The target is a lipid/polyisoprenoid-binding YceI-like domain-containing protein from Alphaproteobacteria.

Target sequence: MLTGRAFLASLCAVLLGAASPAGTTYAVDAAASSVSAKVPFLGFGSKTAGFPDLAGTIRLSPDDPRRIDLDVRLNARALTAPDNLTRERLRGEKFFWVEKYPTVRFKGRRMVLRDARSGTVEGTLTARGVSQPVTLQVAFDTPPGTVAPGQPLTLTGETRIDRRDFGMTAYSLIVGKTVTIRLKARLRPVA

Starting minibinder sequence: EEEEFSEEEEEEYEDQADFVLEDYKGDREELAKALSKFYKKNRGKLSPKVKRLYKKILKRLSQ

Backbone model:
């Protein structure tokens, strides 16, 4: 922001930055990012779904660091699982029902940092056509307050949900209710 | 152990047992041992329905 305006405008550049409502926007680099959903299975094991086809953005607000616009979308039709049977069950109507609800979406709107790198993001998760409030525990590889313009970031996030809140109630005797969702998002600045 | 359930309830138990047995690709003895160990260690914490299902799976693994 100081390019070509570093004369007396150092103070004005600060004021111009403060007067600018536009935040910094990052796009999720899908090839360097991952999302997984893990549930208990049989009490001593687990099943994990992956979501390789993902996209998203985050916008940070320089005038209000708590206000963010995080928007991540997963193509559930392309979900992966450790075996074909599990994959087909997860794609079916008792779980994600991908033919009817192909998109899983998280929209984060408020971030509160507990220290320089970690905190929470509050938002809404939509899966299987149902939207629920969720809180994502997040950490950055670099304190976001110190990131230079144009520098990429990595965000990791984790949340736990009850799958029954999304209408996924089947197999309750072998598949646990608590889903642990983990996100690793490599964030690259958009022009 | 024989319990009389509705046809719908019994179908649900069979479907879940089928899922476990169809899902497992490894040694059935290892699965039976792991499940048996877990069941014995956690018996007091498991609901009657979960206990019934685990017993059904163990019985089918012994066949």
């Amino acid at each position: 922001m100081l390019t070509g305006r570093a004369f007396l405008a150092s103070l004005c550049a600060v004021l111009l930055g403060a007067a600018s409502p536009a935040g910094t926007t990052y796009a999720v680099d899908a090839a360097a990012s991952s999302v997984s959903a893990k549930v208990p299975f049989l009490g001593f094991g687990s099943k994990t779904a992956g979501f390789p086809d993902l996209a998203g953005t985050i916008r940070l607000s320089p005038d209000d660091p708590r206000r963010i616009d995080l928007d991540v979308r997963l193509n559930a039709r392309a979900l992966t699982a450790p075996d074909n049977l599990t994959r087909e069950r997860l794609r079916g109507e008792k779980f994600f029902w991908v033919e009817k609800y192909p998109t899983v979406r998280f929209k984060g709107r408020r971030m509160v940092l507990r220290d320089a790198r970690s905190g929470t993001v509050e938002g809404t998760l939509t899966a299987r056509g149902v939207s629920q409030p969720v809180t994502l525990q997040v950490a950055f590889d670099t304190p976001p307050g110190t990131v230079a313009p144009g520098q990429p970031l990595t965000l990791t996030g984790e949340t736990r949900i009850d799958r029954r809140d999304f209408g996924m109630t089947a197999y309750s005797l072998i598949v646990g209710k608590t889903v642990t969702i983990r996100l690793k998002a490599r964030l690259r600045p958009v022009a | 152990e024989e319990e009389e359930f509705s046809e719908e309830e019994e179908e649900e138990y069979e479907d879940q047992a089928d899922f476990v047995l169809e899902d497992y690709k490894g040694d059935r003895e290892e699965l039976a041992k792991a499940l048996s160990k877990f069941y014995k260690k956690n018996r007091g914490k498991l609901s009657p329905k979960v206990k019934r299902l685990y017993k059904k799976i163990l019985k089918r693994l012994s066949q």

All structures and outcomes here are computed rather than measured, so real binding may differ.

## Mutant 1: Q16N/A34K

With Q16N/A34K, the binder is predicted to bind more tightly than the starting design. Its Gln16 lies against target Tyr171, Leu173 and Ile174, hydrogen bonding to the backbone of the last two; the shorter Asn16 keeps only the packing with Tyr171 and Ile174. Lys34 touches target Phe44, as alanine does, and binder Glu22 gains a contact with target Leu85. These contacts do not clearly explain the improvement. The mutant becomes the working design.

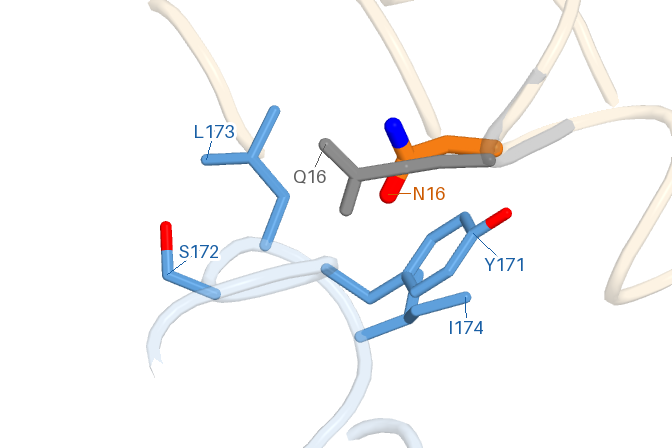
Q16N beside target Tyr171, Leu173 and Ile174, with the old side chain gray, the new one orange and target residues blue. Dashes in these pictures mark polar contacts in a single prediction; only those that persist from model to model count as bonds in the text.

## Mutant 2: F19E/V50Y

Compared with the working design, F19E/V50Y produces far looser predicted binding. Binder Phe19 nestles among target Phe41, Arg89, Tyr171 and Ile174, a largely nonpolar site where burying glutamate is probably costly. V50Y also enlarges a residue that only grazes target Leu173. No reliable complex emerges to separate the two effects, and both mutations are dropped.

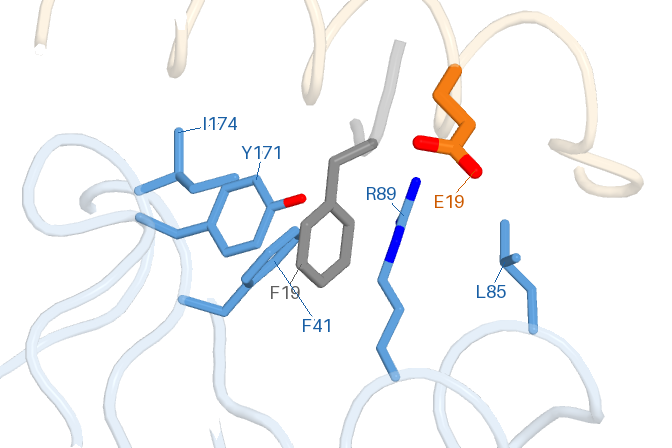
F19E laid onto the earlier pose, among target Phe41, Arg89, Tyr171 and Ile174.

## Mutant 3: Y13F/F19H

Following Y13F/F19H, the binder is expected to bind much more weakly, and its placement is uncertain. Y13F merely removes a hydroxyl from a residue resting on target Leu173. F19H is the likelier culprit, since histidine is smaller and more polar than phenylalanine and may suit its nonpolar surroundings poorly. Neither is kept.

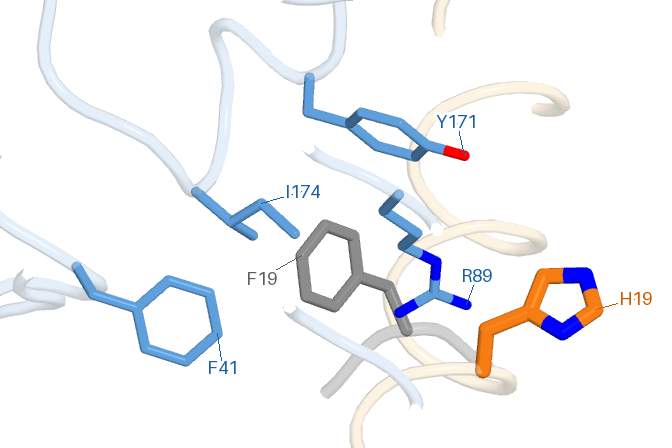
F19H laid onto the earlier pose, near target Phe41, Arg89, Tyr171 and Ile174.

## Mutant 4: Y13I/L35E

The binder carrying Y13I/L35E falls far short of the working design in predicted binding and is set aside. Before mutation, its Tyr13 touches target Leu173 and its Leu35 touches target Phe44. Isoleucine remains hydrophobic, whereas glutamate would bring a negative charge beside a nonpolar ring. That mismatch is plausible, but there is no dependable structure to check it against.

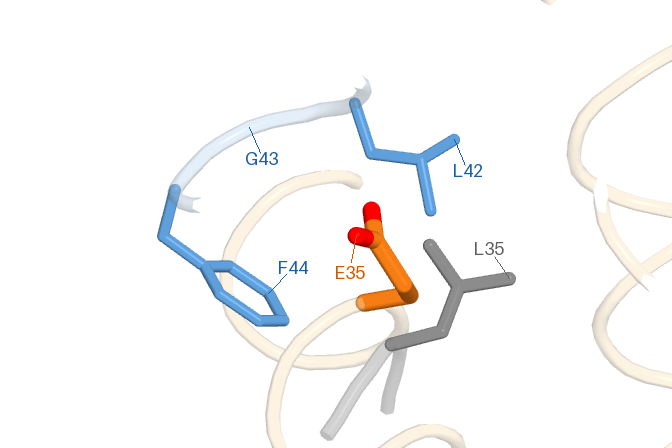
L35E with target Leu42, Gly43 and Phe44.

## Mutant 5: N16L/V20W/Y24W/Y54E

If the binder undergoes N16L/V20W/Y24W/Y54E, the complex is predicted to form far less readily, with no convincing arrangement. Binder Val20 fits against target Leu42 and Ile174, where tryptophan may be too bulky. Y54E removes a side chain that covers target Leu42 and hydrogen bonds to the target's Gly43 backbone. Any of the four mutations could contribute, and all are discarded.

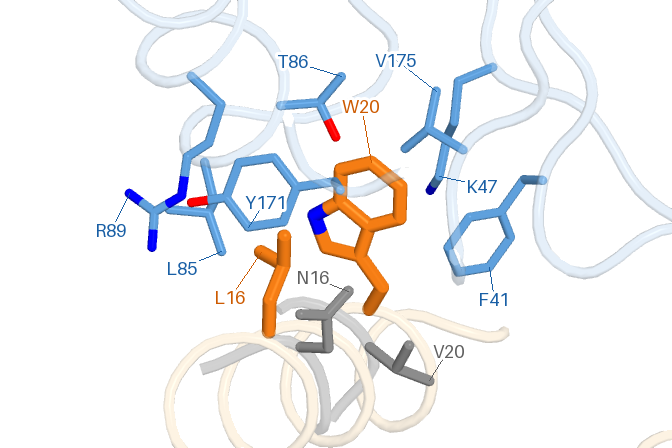
V20W and N16L with target residues including Phe41, Arg89 and Tyr171.

## Mutant 6: E22L/L31W/L35F/Y54F

The binder bearing E22L/L31W/L35F/Y54F is expected to stick far less well than the working design, which stays in place. E22L removes the charge that pairs with target Arg89, and Y54F removes the hydroxyl available to the target's Gly43 backbone. Larger rings at binder positions 31 and 35 might also crowd target Phe44. The mutant cannot be placed reliably, so the cause remains open.

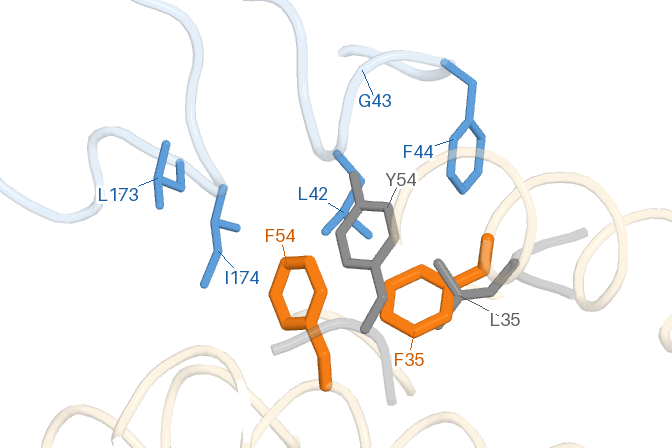
Y54F and L35F with target residues including Leu42, Gly43 and Phe44.

## Mutant 7: D23L/A32L

With D23L/A32L, the modelled binder holds the target more tightly. Binder Asp23 forms a salt bridge with target Lys47 but also sits near the negative charge of target Asp83. Leu23 gives up both interactions and settles against target Phe41, Asp83 and Leu85. Less repulsion and more nonpolar contact probably outweigh the lost bridge. Binder position 32 makes no lasting target contact, though an indirect effect is possible. Both mutations enter the working design.

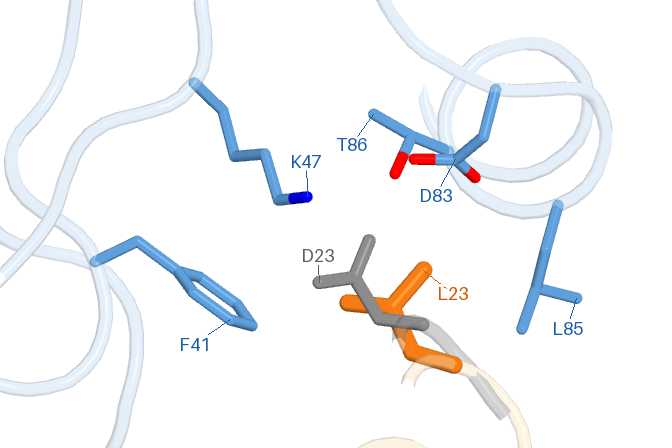
D23L among target Phe41, Lys47, Asp83 and Leu85.

## Mutant 8: N16L/K34L

Relative to the updated working design, N16L/K34L gives much looser computed binding. Locally little seems amiss: Leu16 touches target Ile174 as well as Tyr171, and Leu34 still meets target Phe44. However, binder Phe19 loses target Ile174, and binder Val20 loses both Leu42 and Ile174. The added hydrophobicity may come at the expense of central packing, and the pair is rejected.

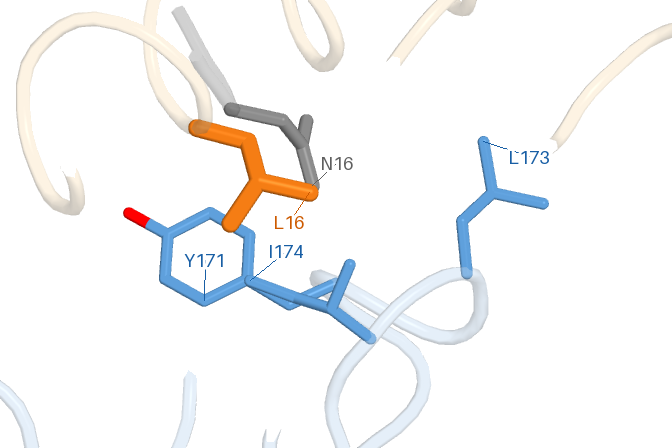
N16L beside target Tyr171, Leu173 and Ile174.

## Mutant 9: V20P/L53I

After V20P/L53I, predicted binding is much weaker. The binder shifts, taking position 20 from target Leu42 and Ile174 to Arg89 and Tyr171, while binder Phe19 loses target Leu85 and Arg89. Ile53 preserves the contact with target Leu173. Proline cannot donate a backbone hydrogen bond and may distort the first helix. Neither mutation is retained.

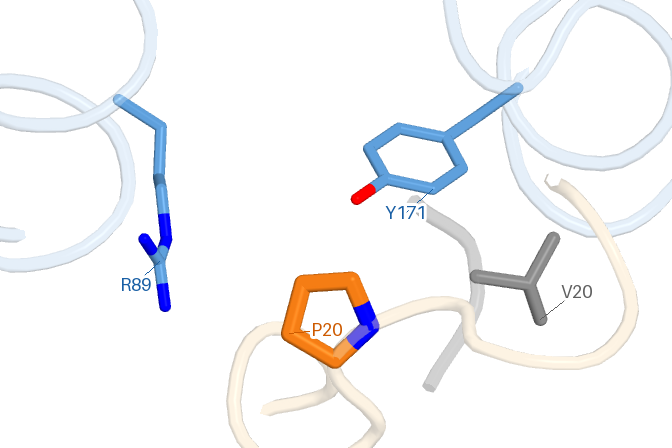
V20P near target Arg89 and Tyr171, with the old binder laid onto the new pose.

## Mutant 10: V20A/F38M

The V20A/F38M binder greatly underperforms the working design in predicted binding and is dropped. Alanine offers less surface than valine to target Leu42 and Ile174, while flexible methionine replaces a flat ring lying over target Gly43 and Phe44. Both could erode packing, although no trustworthy pose is available to show it.

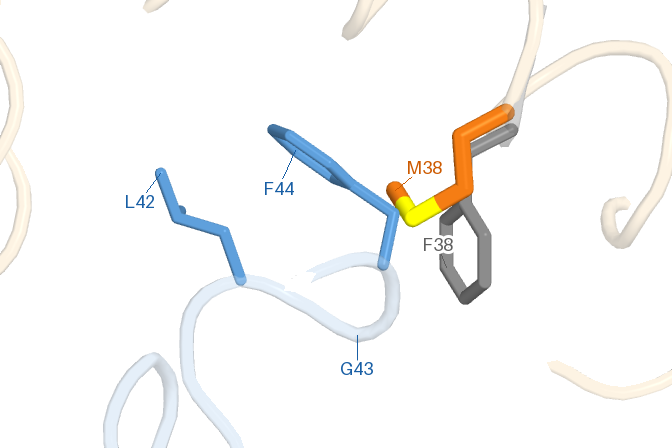
F38M with target Leu42, Gly43 and Phe44.

## Mutant 11: Y13F/V20L/F38L/Y54F

When the binder takes on Y13F/V20L/F38L/Y54F, its complex is expected to form much less readily. Phe13 keeps target Leu173, and Leu20 even adds target Phe41 to its neighbours. But Leu38 loses target Gly43, Phe54 leaves target Leu42, and binder Asp15 no longer hydrogen bonds to target Tyr171. Conservative substitutions can apparently add up to a poor fit, and none is kept.

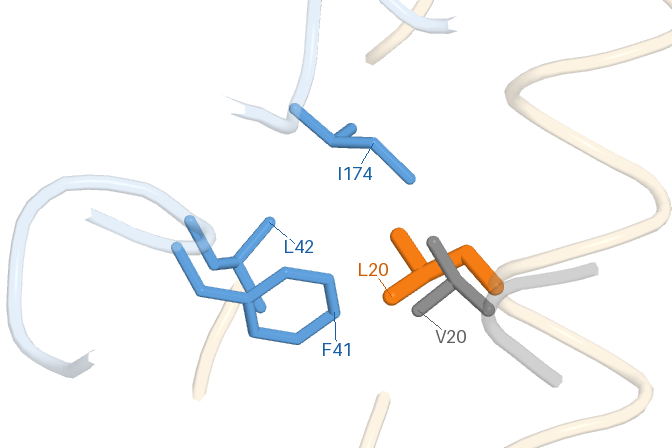
V20L among target Phe41, Leu42 and Ile174.

## Mutant 12: L23P/L53H

Bearing L23P/L53H, the binder is predicted to adhere far less well than the working design. Pro23 retains target Asp83 but loses the hydrophobic partners Phe41 and Leu85, and it may also strain the helix. His53 still reaches target Leu173, though with a more polar side chain than leucine. The working design is unchanged.

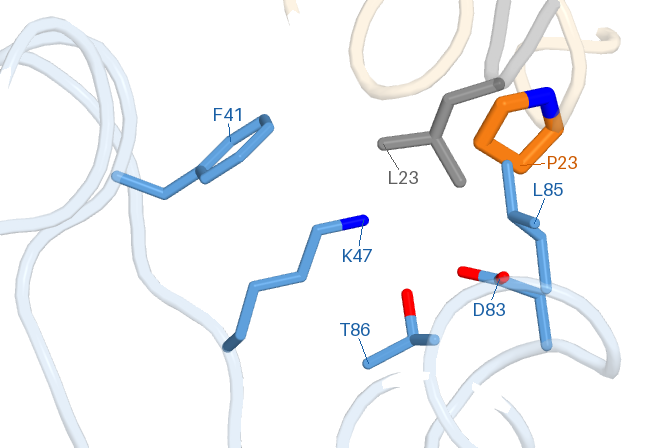
L23P with target Phe41, Lys47, Asp83 and Leu85.

## Mutant 13: Y24F/K34V

With Y24F/K34V, the computed hold on the target is far looser. Binder Tyr24 touches target Leu42, whereas Phe24 has no stable partner; Val34 stays on target Phe44. Elsewhere, binder Leu35 and Tyr54 lose target Phe44 and Leu42, respectively. This suggests a poorer fit along that whole stretch of the target, and both mutations are discarded.

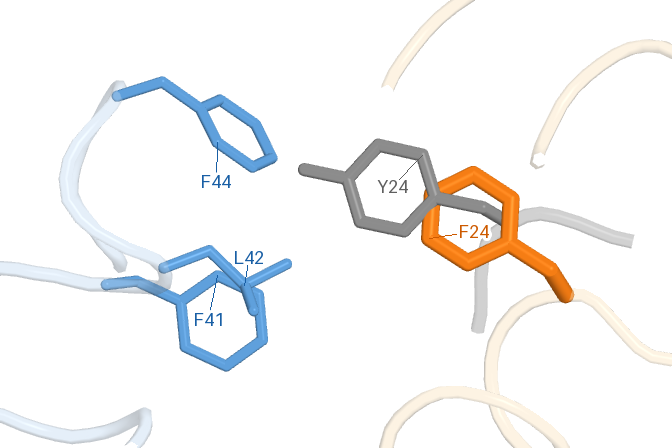
Y24F near target Phe41, Leu42 and Phe44.

## Mutant 14: L23Y/K49M

Set against the working design, L23Y/K49M yields looser predicted binding. Tyr23 keeps target Phe41 but trades Asp83 and Leu85 for Lys47 and Pro82, and binder Phe19 also loses Leu85. Met49 meets target Leu173, as lysine does. Reduced coverage of target Leu85 may explain the decline, and the pair is not carried forward.

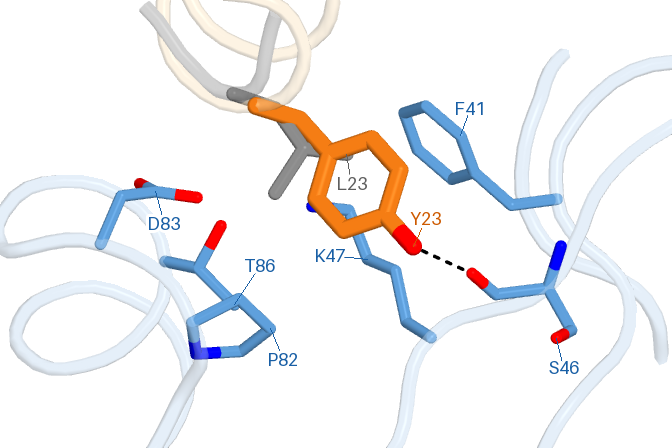
L23Y near target Phe41, Lys47, Pro82 and Asp83, with the old binder laid onto the new pose.

## Mutant 15: Y13I/D15E/G26D/L35A

Following Y13I/D15E/G26D/L35A, the binder is predicted to bind more strongly. Where binder Asp15 hydrogen bonds to target Tyr171, the longer Glu15 lies against it and forms a salt bridge with target Lys94. Ile13 keeps target Leu173, while binder Glu12 and Asn16 gain hydrogen bonds to target Ser172 and the Leu173 backbone, respectively. Ala35 only brushes target Phe44, and Asp26, in a binder loop, makes no persistent contact.

The new polar interactions may account for the gain, though no mutation is isolated. Y13I also appears in mutant 4, which strengthens the suspicion of L35E there. All four mutations are kept.

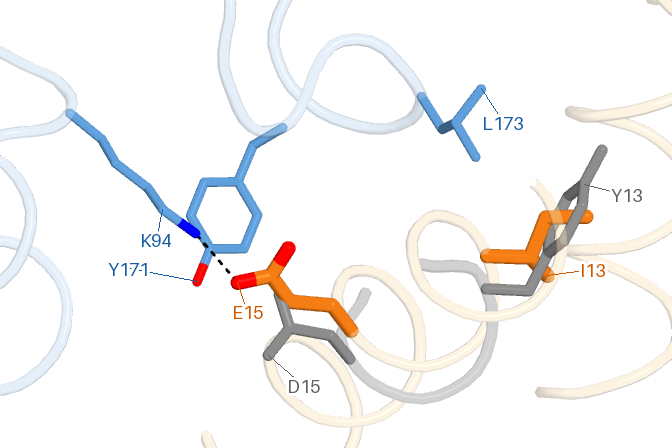
D15E and Y13I beside target Lys94, Tyr171 and Leu173.

## The resulting design

Mutant 15 is the best overall. It carries Y13I/D15E/Q16N/D23L/G26D/A32L/A34K/L35A and is predicted to bind far better than the starting design, with a confidently modelled interface.

Final sequence: EEEEFSEEEEEEIEENADFVLELYKDDREELLKKASKFYKKNRGKLSPKVKRLYKKILKRLSQ

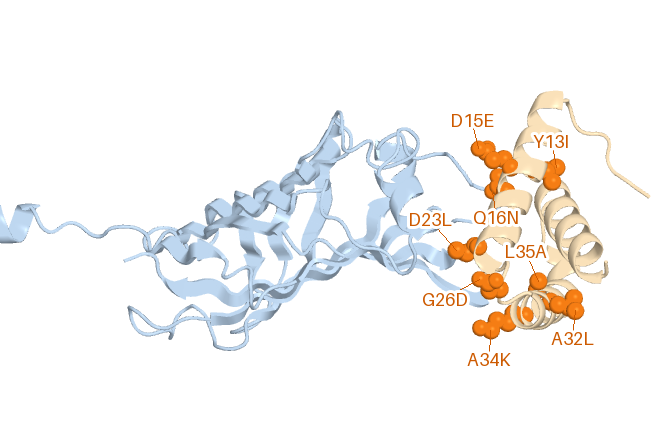
The final complex, with the target pale blue, the binder pale orange and side chains that differ from the start as orange spheres.

## What the predictions favor

Because every mutant combines mutations, preferences at single positions are inferences. The predictions favor a hydrophobic centre on the binder's first helix: Phe19 among target Phe41, Leu85, Arg89, Tyr171 and Ile174, a compact Val20 against target Leu42 and Ile174, and an uncharged Leu23 beside target Asp83 and Leu85. Polar residues border it, with binder Glu15 reaching target Lys94, and binder Glu12 and Asn16 hydrogen bonding to the target loop at Ser172 and Leu173.

On the other helices, the favored binder keeps Lys34 and Phe38 against target Phe44, and Tyr54 bonded to the target's Leu42 backbone. Binder Ile13, Lys49, Val50 and Leu53 gather around target Leu173, while alanine suffices at binder position 35.

The predictions argue against polar replacements for binder Phe19, resizing Val20, leucine at position 16, proline within the first helix, and removing the Phe38 ring or Tyr54 hydroxyl. Negative charge also appears best kept away from target Asp83 and Phe44.